Researcher: The target is an ATP-binding protein from Leptospira, possibly one domain of it.

Target sequence: MRDSDESMLVKHHGGSYVMFLPTDLTSIKELRSALRNSLTENRFSAKDISQIELAADEALTNSISANVKVSSDETIICRWLIRDHKFTLWIMDYGSGLKTEKLEAMPADTKPSNLKDYISYIQKHQEKKCEILPCRGSQIPHRNIGKGLQIIQSLMDSFRIMYHCGEGKISTNPDAKNIKGSIIELGFDASKHPA

Starting nanobody, numbered sequentially: EVQLVESGGGLVQAGGSLRLSCAASGSTLSSLLMRWYRQAPGKQRELVASIFINGRTRYVDSVKGRFTISRDNAENTLYLQMNSLKPEDTAVYYCWDYRDSEGFQFYWGQGTQVTVSS

The predicted pose of the binder on its target:
């Protein structure tokens, strides 16, 4: 086993979590499990948890892909906060940043109203893209739906992209100087989604 | 605010050894993740080694078996022992520190030059 990374979870009091994830597809299952445990502990509904998990899977896949595209295997750092029925997740990568054309939303007339309809929409409009991504020390083909950011926007109450720059600076400007990677932020307020 | 000061760089012949130190000051919080990066002239800054709060370490392939990262939590100091140095190791070496209290707060040292002559 090559100097292979393991994920590491640090739980702070006050509903705050930090997780270190290798640039590896196994990290998706690790993050999903940690999110499910913390969200269940904080009494999120099974329906809300499933939507958060799907959005987080897509966000982390994008971050893994971004690192791979710039030949970076730096550790991905995830933070999340659960307070007062609100969930916020930040995922930091070292890629070249997300492209703004991928942030253009689905046409308004195609926005699905529930998870089942959304999955059906994605399956109908699937673009098969194959990326070679690391998994357990190997490089394997991974099919990318090509609509990951739209999935996040559809499932979350908020979504934005920030950039981390040299000297510890964080910017929302994709043209900021000295960008070292992206921070994907997604938020979900369970009070807006009654059971 | 955390300040990081590297030391121990210098000129050394191929096959030699150096030990870099990085002293952290300005915070009582334990670091969650510390790293060494290096930047050779005309190249992008690259990760060299990492050490997590639980003591686990990670190295880039080109230095594995030659470099050892370690930390002294009581002294708040990060170390990089570099053995069997090669001319390709010539770079400015930077200390990096992540201490999450309320967001992504990363700190960089100013760097120390390592020059390996053939």
């Amino acid at each position: 086993m090559r100097d292979s990374d393991e994920s590491m979870l640090v739980k702070h009091h006050g509903g705050s979590y930090v997780m270190f994830l290798p640039t590896d597809l196994t990290s998706i299952k690790e993050l999903r499990s940690a999110l499910r445990n913390s969200l269940t502990e904080n009494r999120f509904s099974a329906k809300d948890i499933s939507q958060i998990e799907l959005a987080a899977d897509e966000a982390l896949t994008n971050s893994i892909s971004a690192n791979v595209k710039v030949s970076s295997d730096e550790t991905i750092i995830c933070r999340w906060l659960i307070r007062d029925h609100k969930f916020t997740l930040w995922i930091m990568d070292y890629g070249s940043g997300l492209k703004t054309e991928k942030l253009e939303a689905m046409p308004a007339d195609t926005k699905p109203s529930n998870l089942k309809d959304y999955i059906s929409y994605i399956q109908k409009h699937q673009e098969k893209k194959c990326e070679i991504l690391p998994c357990r020390g190997s490089q394997i083909p991974h099919r990318n739906i090509g609509k990951g950011l739209q999935i996040i926007q559809s499932l979350m109450d908020s979504f934005r992209i920030m950039y981390h720059c040299g000297e510890g600076k964080i910017s929302t400007n994709p043209d900021a100087k000295n960008i070292k990677g992206s921070i994907i932020e997604l938020g979900f307020d369970a009070s807006k989604h009654p059971a | 605010e955390v300040q990081l000061v590297e030391s121990g760089g210098g000129l050394v012949q191929a096959g030699g050894s150096l030990r870099l130190s990085c002293a952290a000051s300005g915070s009582t919080l334990s670091s969650l993740l510390m790293r060494w990066y290096r930047q050779a002239p005309g190249k992008q800054r690259e990760l060299v080694a990492s050490i997590f709060i639980n003591g686990r370490t990670r190295y880039v392939d080109s230095v594995k078996g030659r470099f050892t990262i370690s930390r002294d939590n009581a002294e708040n100091t990060l170390y990089l022992q570099m053995n069997s140095l090669k001319p390709e190791d010539t770079a400015v070496y930077y200390c990096w520190d992540y201490r999450d209290s309320e967001g992504f707060q990363f700190y960089w040292g100013q760097g120390t030059q390592v020059t390996v002559s053939s």

Modeller: All structures and outcomes here are computed predictions, plausible but unverified by measurement.

Researcher: The first variant is L32F+D100F. In the binder, CDR1's Leu32 rests on the target's Val18 and Phe20, while CDR3's Asp100 touches Val18 and forms a salt bridge with Arg79.

Modeller: It is predicted to be very damaging, with no reliable bound arrangement. Two added rings may crowd this patch, and phenylalanine cannot pair with arginine's charge.

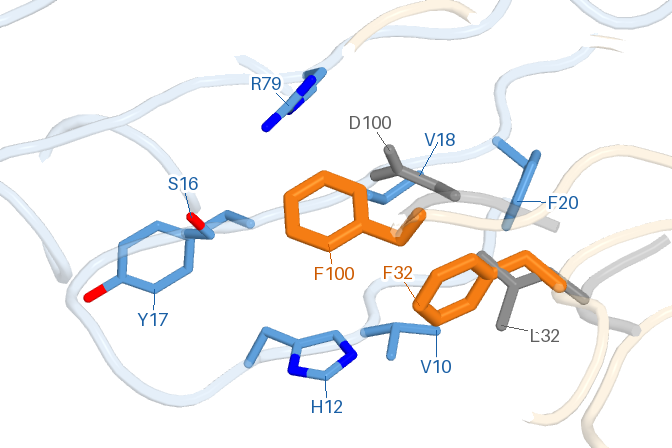
L32F+D100F near the target's Val18, Phe20 and Arg79, with old side chains gray, new ones orange and target residues blue. Throughout, dashed lines are the polar contacts of just the one model drawn; the text goes by what most predictions agree on, which may be fewer bonds.

Researcher: What about R35Q+R58K? CDR1's Arg35 bonds with the target's Glu74 and Tyr94. CDR2's Arg58 pairs with its Asp5 and Asp73.

Modeller: This outperforms the start in silico and becomes the working design. Gln35 makes no lasting contact, and Lys58 keeps the Asp5 salt bridge. With fewer contacts, the gain has no obvious explanation.

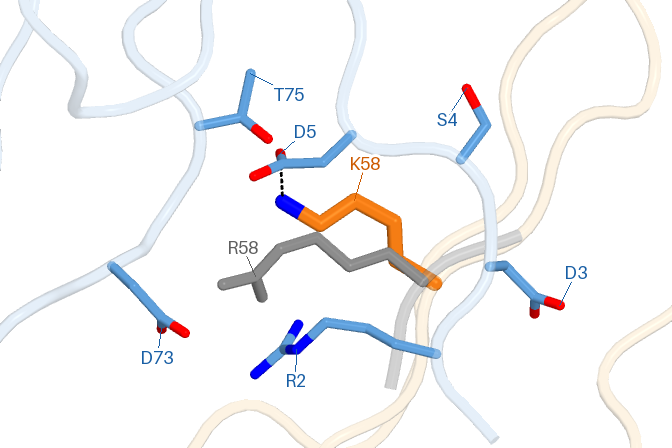
R58K beside the target's Asp5 and Asp73.

Researcher: And Y59F+S101D? CDR2's Tyr59 now has no stable contact, and CDR3's Ser101 grazes the target's Arg79.

Modeller: The pair is predicted to be advantageous and is carried forward. Neither new residue engages the target consistently, so any benefit may be indirect, perhaps through loop shape.

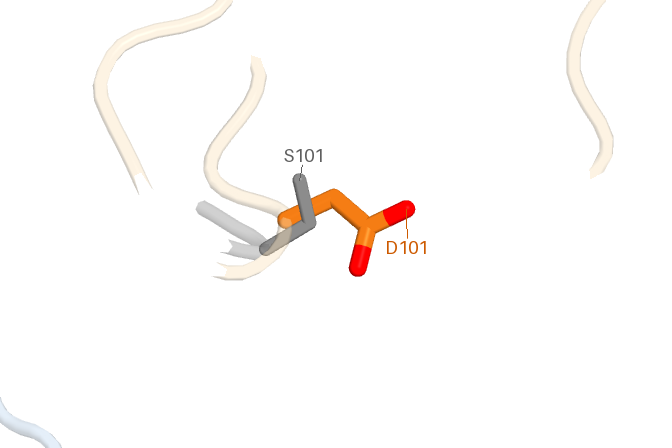
S101D, with no target residue close enough to draw.

Researcher: Next is F59D+Y98M. Phe59 makes no lasting contact, while CDR3's Tyr98 lies against the target's Val18, Phe20 and Ile77.

Modeller: It ranks far lower, with no dependable placement on the target. Flexible methionine may replace the ring poorly, or Asp59 may be repelled by the acidic target residues near CDR2.

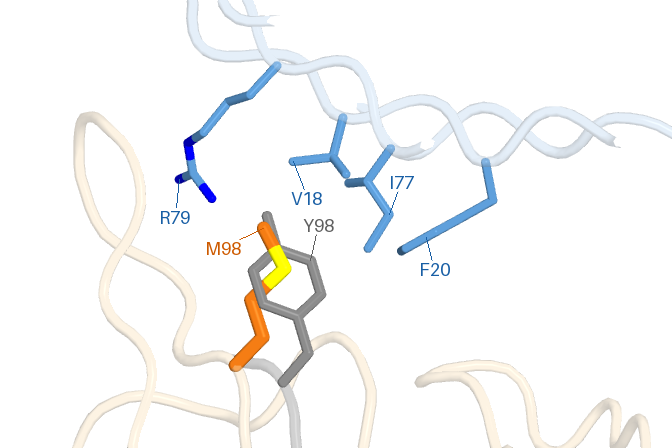
Y98M by the target's Val18, Phe20 and Ile77.

Researcher: How does F52Y+G103R fare? CDR2's Phe52 covers the target's Met8 and Phe20, and CDR3's Gly103 brushes its Arg79.

Modeller: It underperforms badly in silico. Tyr52 keeps both contacts and Arg103 finds no partner, while the binder's Asp100 leaves the target's Val18. A buried hydroxyl could be costly, as could replacing a flexible glycine with a positive charge near Arg79.

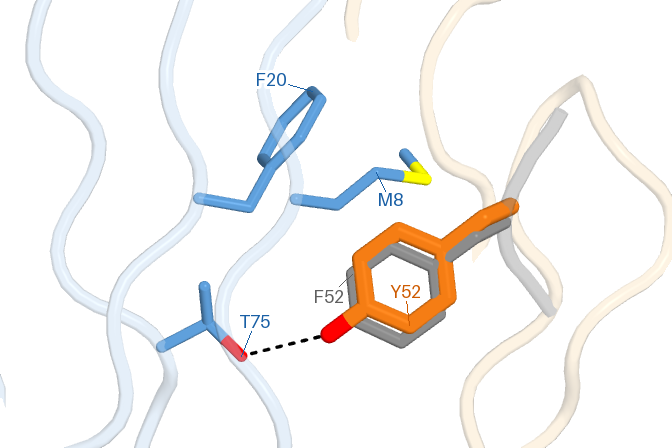
F52Y against the target's Met8 and Phe20.

Researcher: Consider I53G+D100E. CDR2's Ile53 skims the target's Val10, and Asp100 touches its Val18 and pairs with Arg79.

Modeller: Binding is predicted to be much weaker, and no convincing complex emerges. Glutamate keeps the charge but may reach too far, and glycine may loosen CDR2.

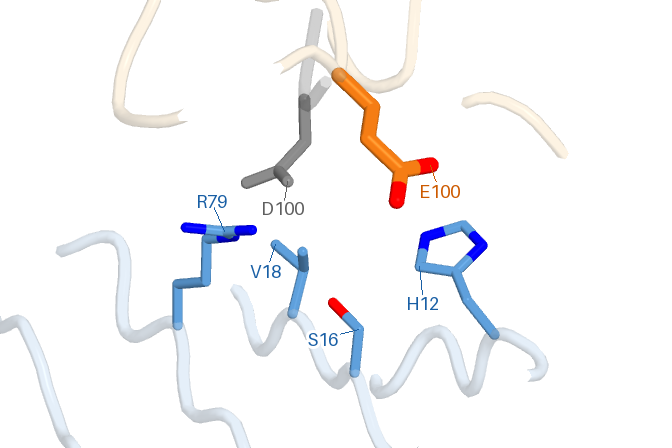
D100E near the target's Val18 and Arg79.

Researcher: F59Y+Y98F restores one hydroxyl and removes another. Phe59 has no steady partner, and Tyr98 spans the target's Val18, Phe20 and Ile77.

Modeller: That ranks lower. Tyr59 has no partner either, and Phe98 holds only Ile77. The hydroxyl may help seat the ring at 98, though undoing Y59F could also contribute.

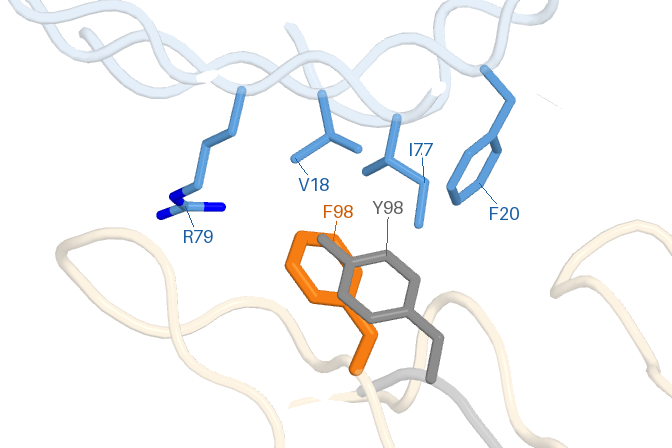
Y98F by the target's Val18, Phe20 and Ile77.

Researcher: What of K58T alone? Lys58 pairs with the target's Asp5 and hydrogen-bonds to its Asp73 backbone.

Modeller: It is predicted to be damaging. Thr58 loses both and only grazes the target's Asp3. These acidic loops seem to prefer a long, positive side chain.

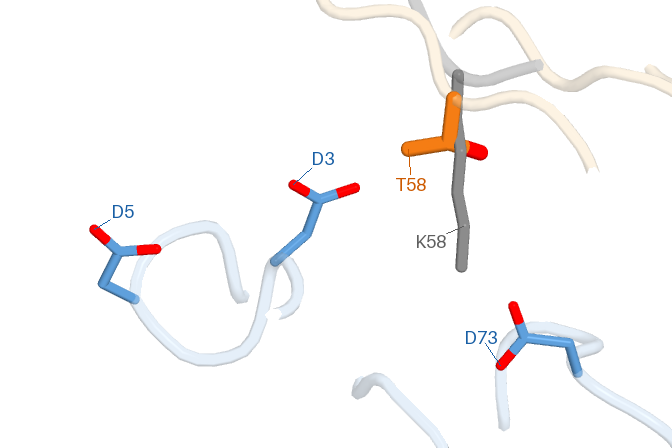
K58T among the target's Asp3, Asp5 and Asp73.

Researcher: Then R56K+F104Y. CDR2's Arg56 touches the target's Ser4 and bonds to its Glu6 backbone. CDR3's Phe104 nestles among the target's Ile77, Arg79, Trp90, Met92 and Ile183.

Modeller: This ranks far lower, without a credible binding geometry. That mostly nonpolar pocket may have no place for a hydroxyl, and lysine offers fewer hydrogen-bonding options than arginine. Either could be responsible.

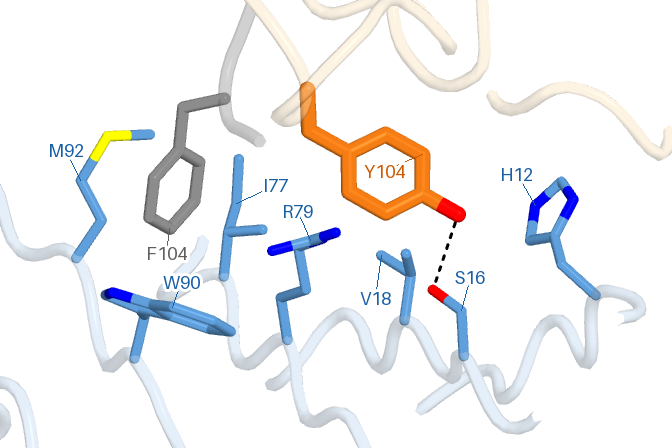
F104Y among the target's Ile77, Arg79, Trp90 and Met92.

Researcher: And D101G? Asp101 has no persistent target contact.

Modeller: It underperforms in silico. The Gly101 backbone bonds to the target's Arg79, but neighbouring Asp100 loses its Arg79 salt bridge and Val18 contact, turning to the target's His12. Asp101 may therefore help hold the loop in position.

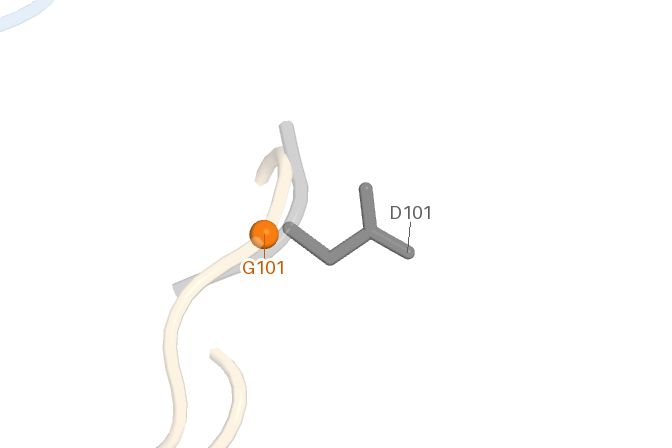
D101G, with no target residue within drawing range.

Researcher: What happens with Q35K? Gln35 only just reaches the target's Tyr94.

Modeller: It is predicted to bind more tightly and becomes the working design. Lys35 forms a salt bridge with the target's Glu74 and a hydrogen bond to Tyr94. Its charged tip probably supplies what neutral glutamine lacks.

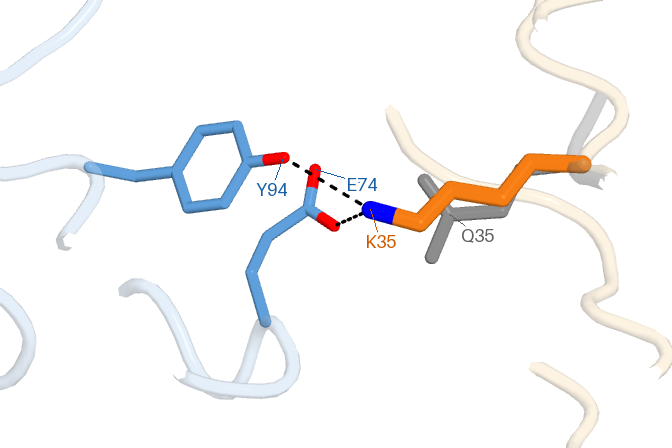
Q35K with the target's Glu74 and Tyr94.

Researcher: Now R56Y+Y98L. Arg56 forms a salt bridge with the target's Glu6, and Tyr98 covers its Val18, Phe20 and Ile77.

Modeller: The prediction is severely damaging. Tyr56 merely brushes the target's Ser4 and Asp5, and Leu98 retains only Ile77. Losing both a charge pair and a broad ring plausibly explains it.

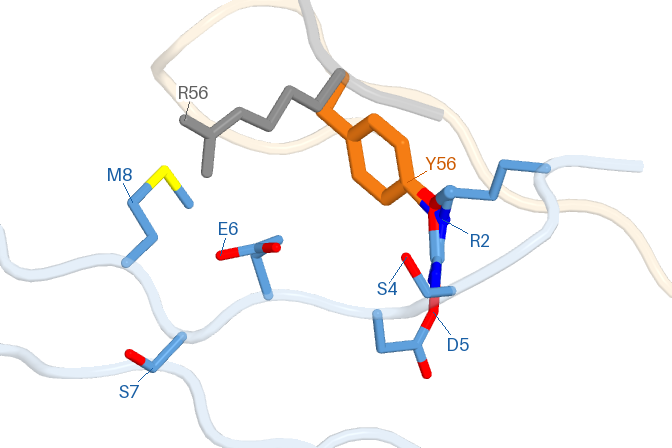
R56Y near the target's Ser4, Asp5 and Glu6.

Researcher: How about L32W+D101G? Leu32 sits on the target's His12, Val18 and Phe20, while Asp101 has no regular partner.

Modeller: It ranks far lower. Trp32 keeps all three contacts and the Gly101 backbone bonds to the target's Arg79, but Asp100 again loses Val18 and the salt bridge. D101G alone costs less in the earlier design, hinting that tryptophan adds harm.

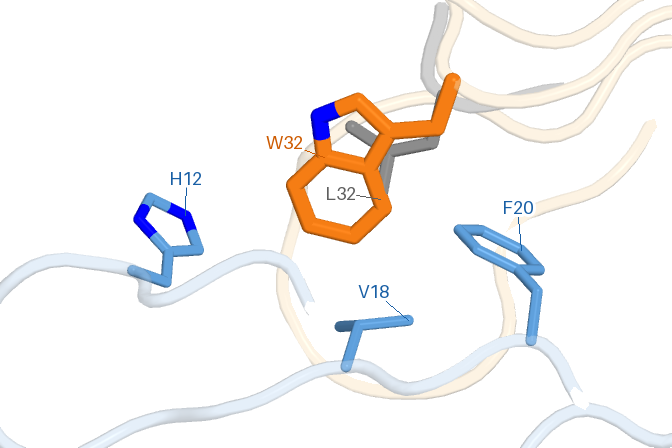
L32W over the target's His12, Val18 and Phe20.

Researcher: And L32W+I53V? Leu32 has those same contacts, and Ile53 lightly touches the target's Met8 and Val10.

Modeller: This falls far behind in silico. Trp32 adds the target's Val10 and Val53 settles on Met8, yet Asp100 loses the same two interactions, even with Asp101 present. The bulky indole may displace it.

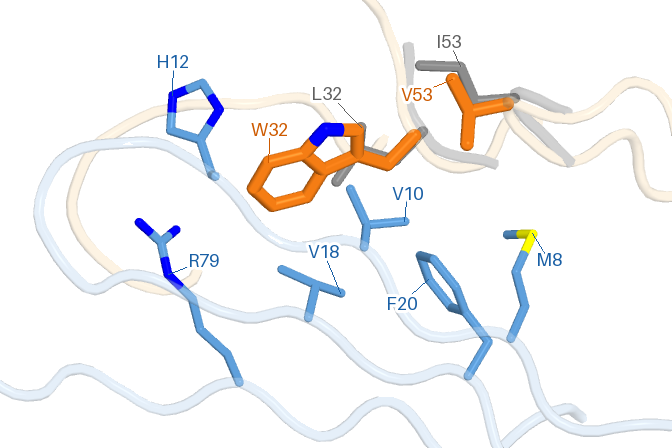
L32W+I53V by the target's Met8, Val10, His12, Val18 and Phe20.

Researcher: What about L32W+F104L? Leu32 is as before, and Phe104 fills the pocket of the target's Ile77, Arg79, Trp90, Met92, Ile170 and Ile183.

Modeller: It is predicted to bind far more weakly. Leu104 reaches only Trp90 and Ile183, apparently underfilling the pocket. Trp32 trades the target's His12 for Arg79, and Asp100 loses its hold as in the other Trp32 variants, again suggesting crowding.

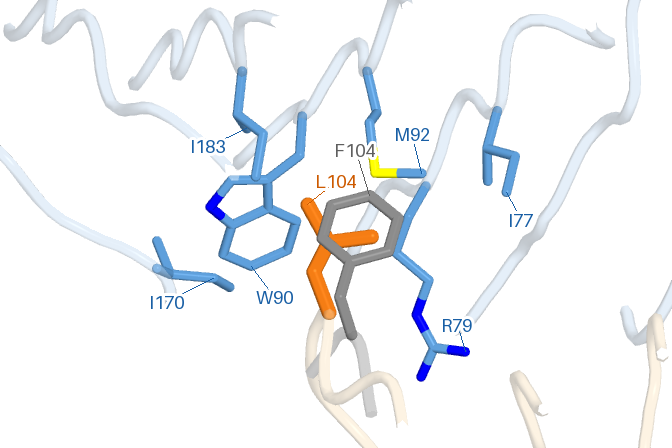
F104L within the pocket lined by the target's Ile77, Trp90, Met92 and Ile183.

Researcher: Take K35R+Y98F. Lys35 bonds with the target's Glu74 and Tyr94, and Tyr98 meets its Val18, Phe20 and Ile77.

Modeller: That ranks much lower. Arg35 keeps both bonds, but the binder's framework Tyr37 loses Glu74, and Phe98 loses Val18. Arginine may disturb the arrangement around Glu74, although Tyr37 reaches it alongside Arg35 in the starting design, so the missing hydroxyl may matter too.

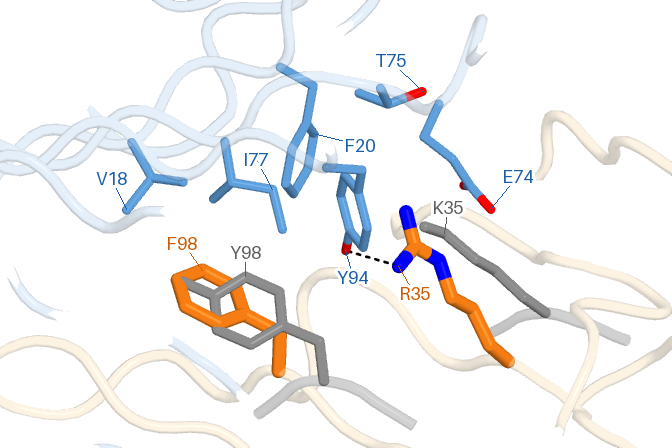
Y98F+K35R near the target's Val18, Phe20, Glu74, Ile77 and Tyr94.

Researcher: And K35R+K58T? Lys35 has the same partners, and Lys58 hydrogen-bonds to the target's Asp73 backbone.

Modeller: It is predicted to be highly damaging. Arg35 again keeps its bonds, Thr58 shifts to the target's Asp3 and Ser4, and the binder's Phe52 loses the target's Thr75. The drop exceeds that of K58T alone in an earlier design, suggesting that lysine suits position 35 better than arginine.

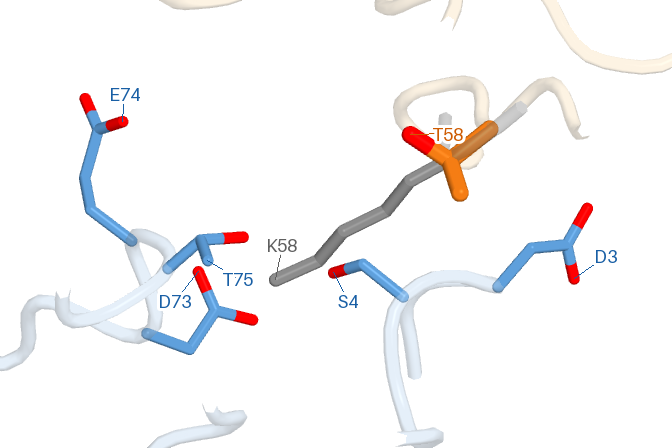
K58T near the target's Asp3, Ser4 and Asp73.

Researcher: Which design is best overall?

Modeller: The one carrying R35K+R58K+Y59F+S101D, which ranks far above the start and has a confidently predicted interface.

Final sequence: EVQLVESGGGLVQAGGSLRLSCAASGSTLSSLLMKWYRQAPGKQRELVASIFINGRTKFVDSVKGRFTISRDNAENTLYLQMNSLKPEDTAVYYCWDYRDDEGFQFYWGQGTQVTVSS

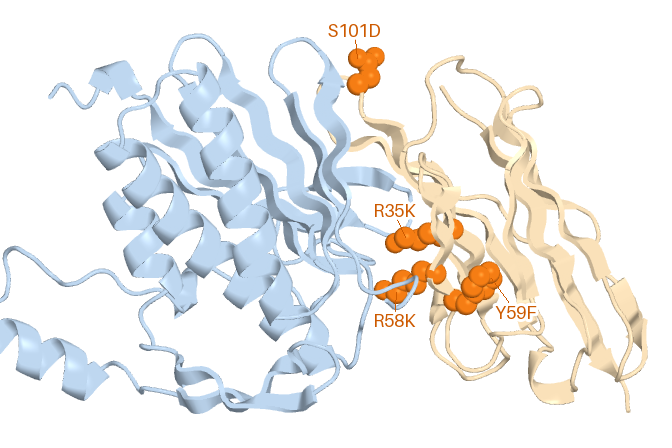
The final complex, with the target pale blue, the binder pale orange and side chains that differ from the start as orange spheres.

Researcher: What does this target want from a binder?

Modeller: The predictions favor close-fitting nonpolar side chains bordered by complementary charges. The binder's Leu32, Phe52 and Tyr98 cover the strands around the target's Phe20, and Phe104 fills the pocket by its Trp90 and Met92. Positive residues face the target's acidic loops: Lys35 at Glu74, Arg56 at Glu6 and Lys58 at the Asp73 backbone. The binder's Asp100 pairs with the target's Arg79, apparently supported by Asp101.

The predictions disfavor threonine at 58 and glycine at 101. Larger residues at 32 and replacements at 52, 56, 98, 100 or 104 also look best avoided, though that evidence comes only from paired mutations.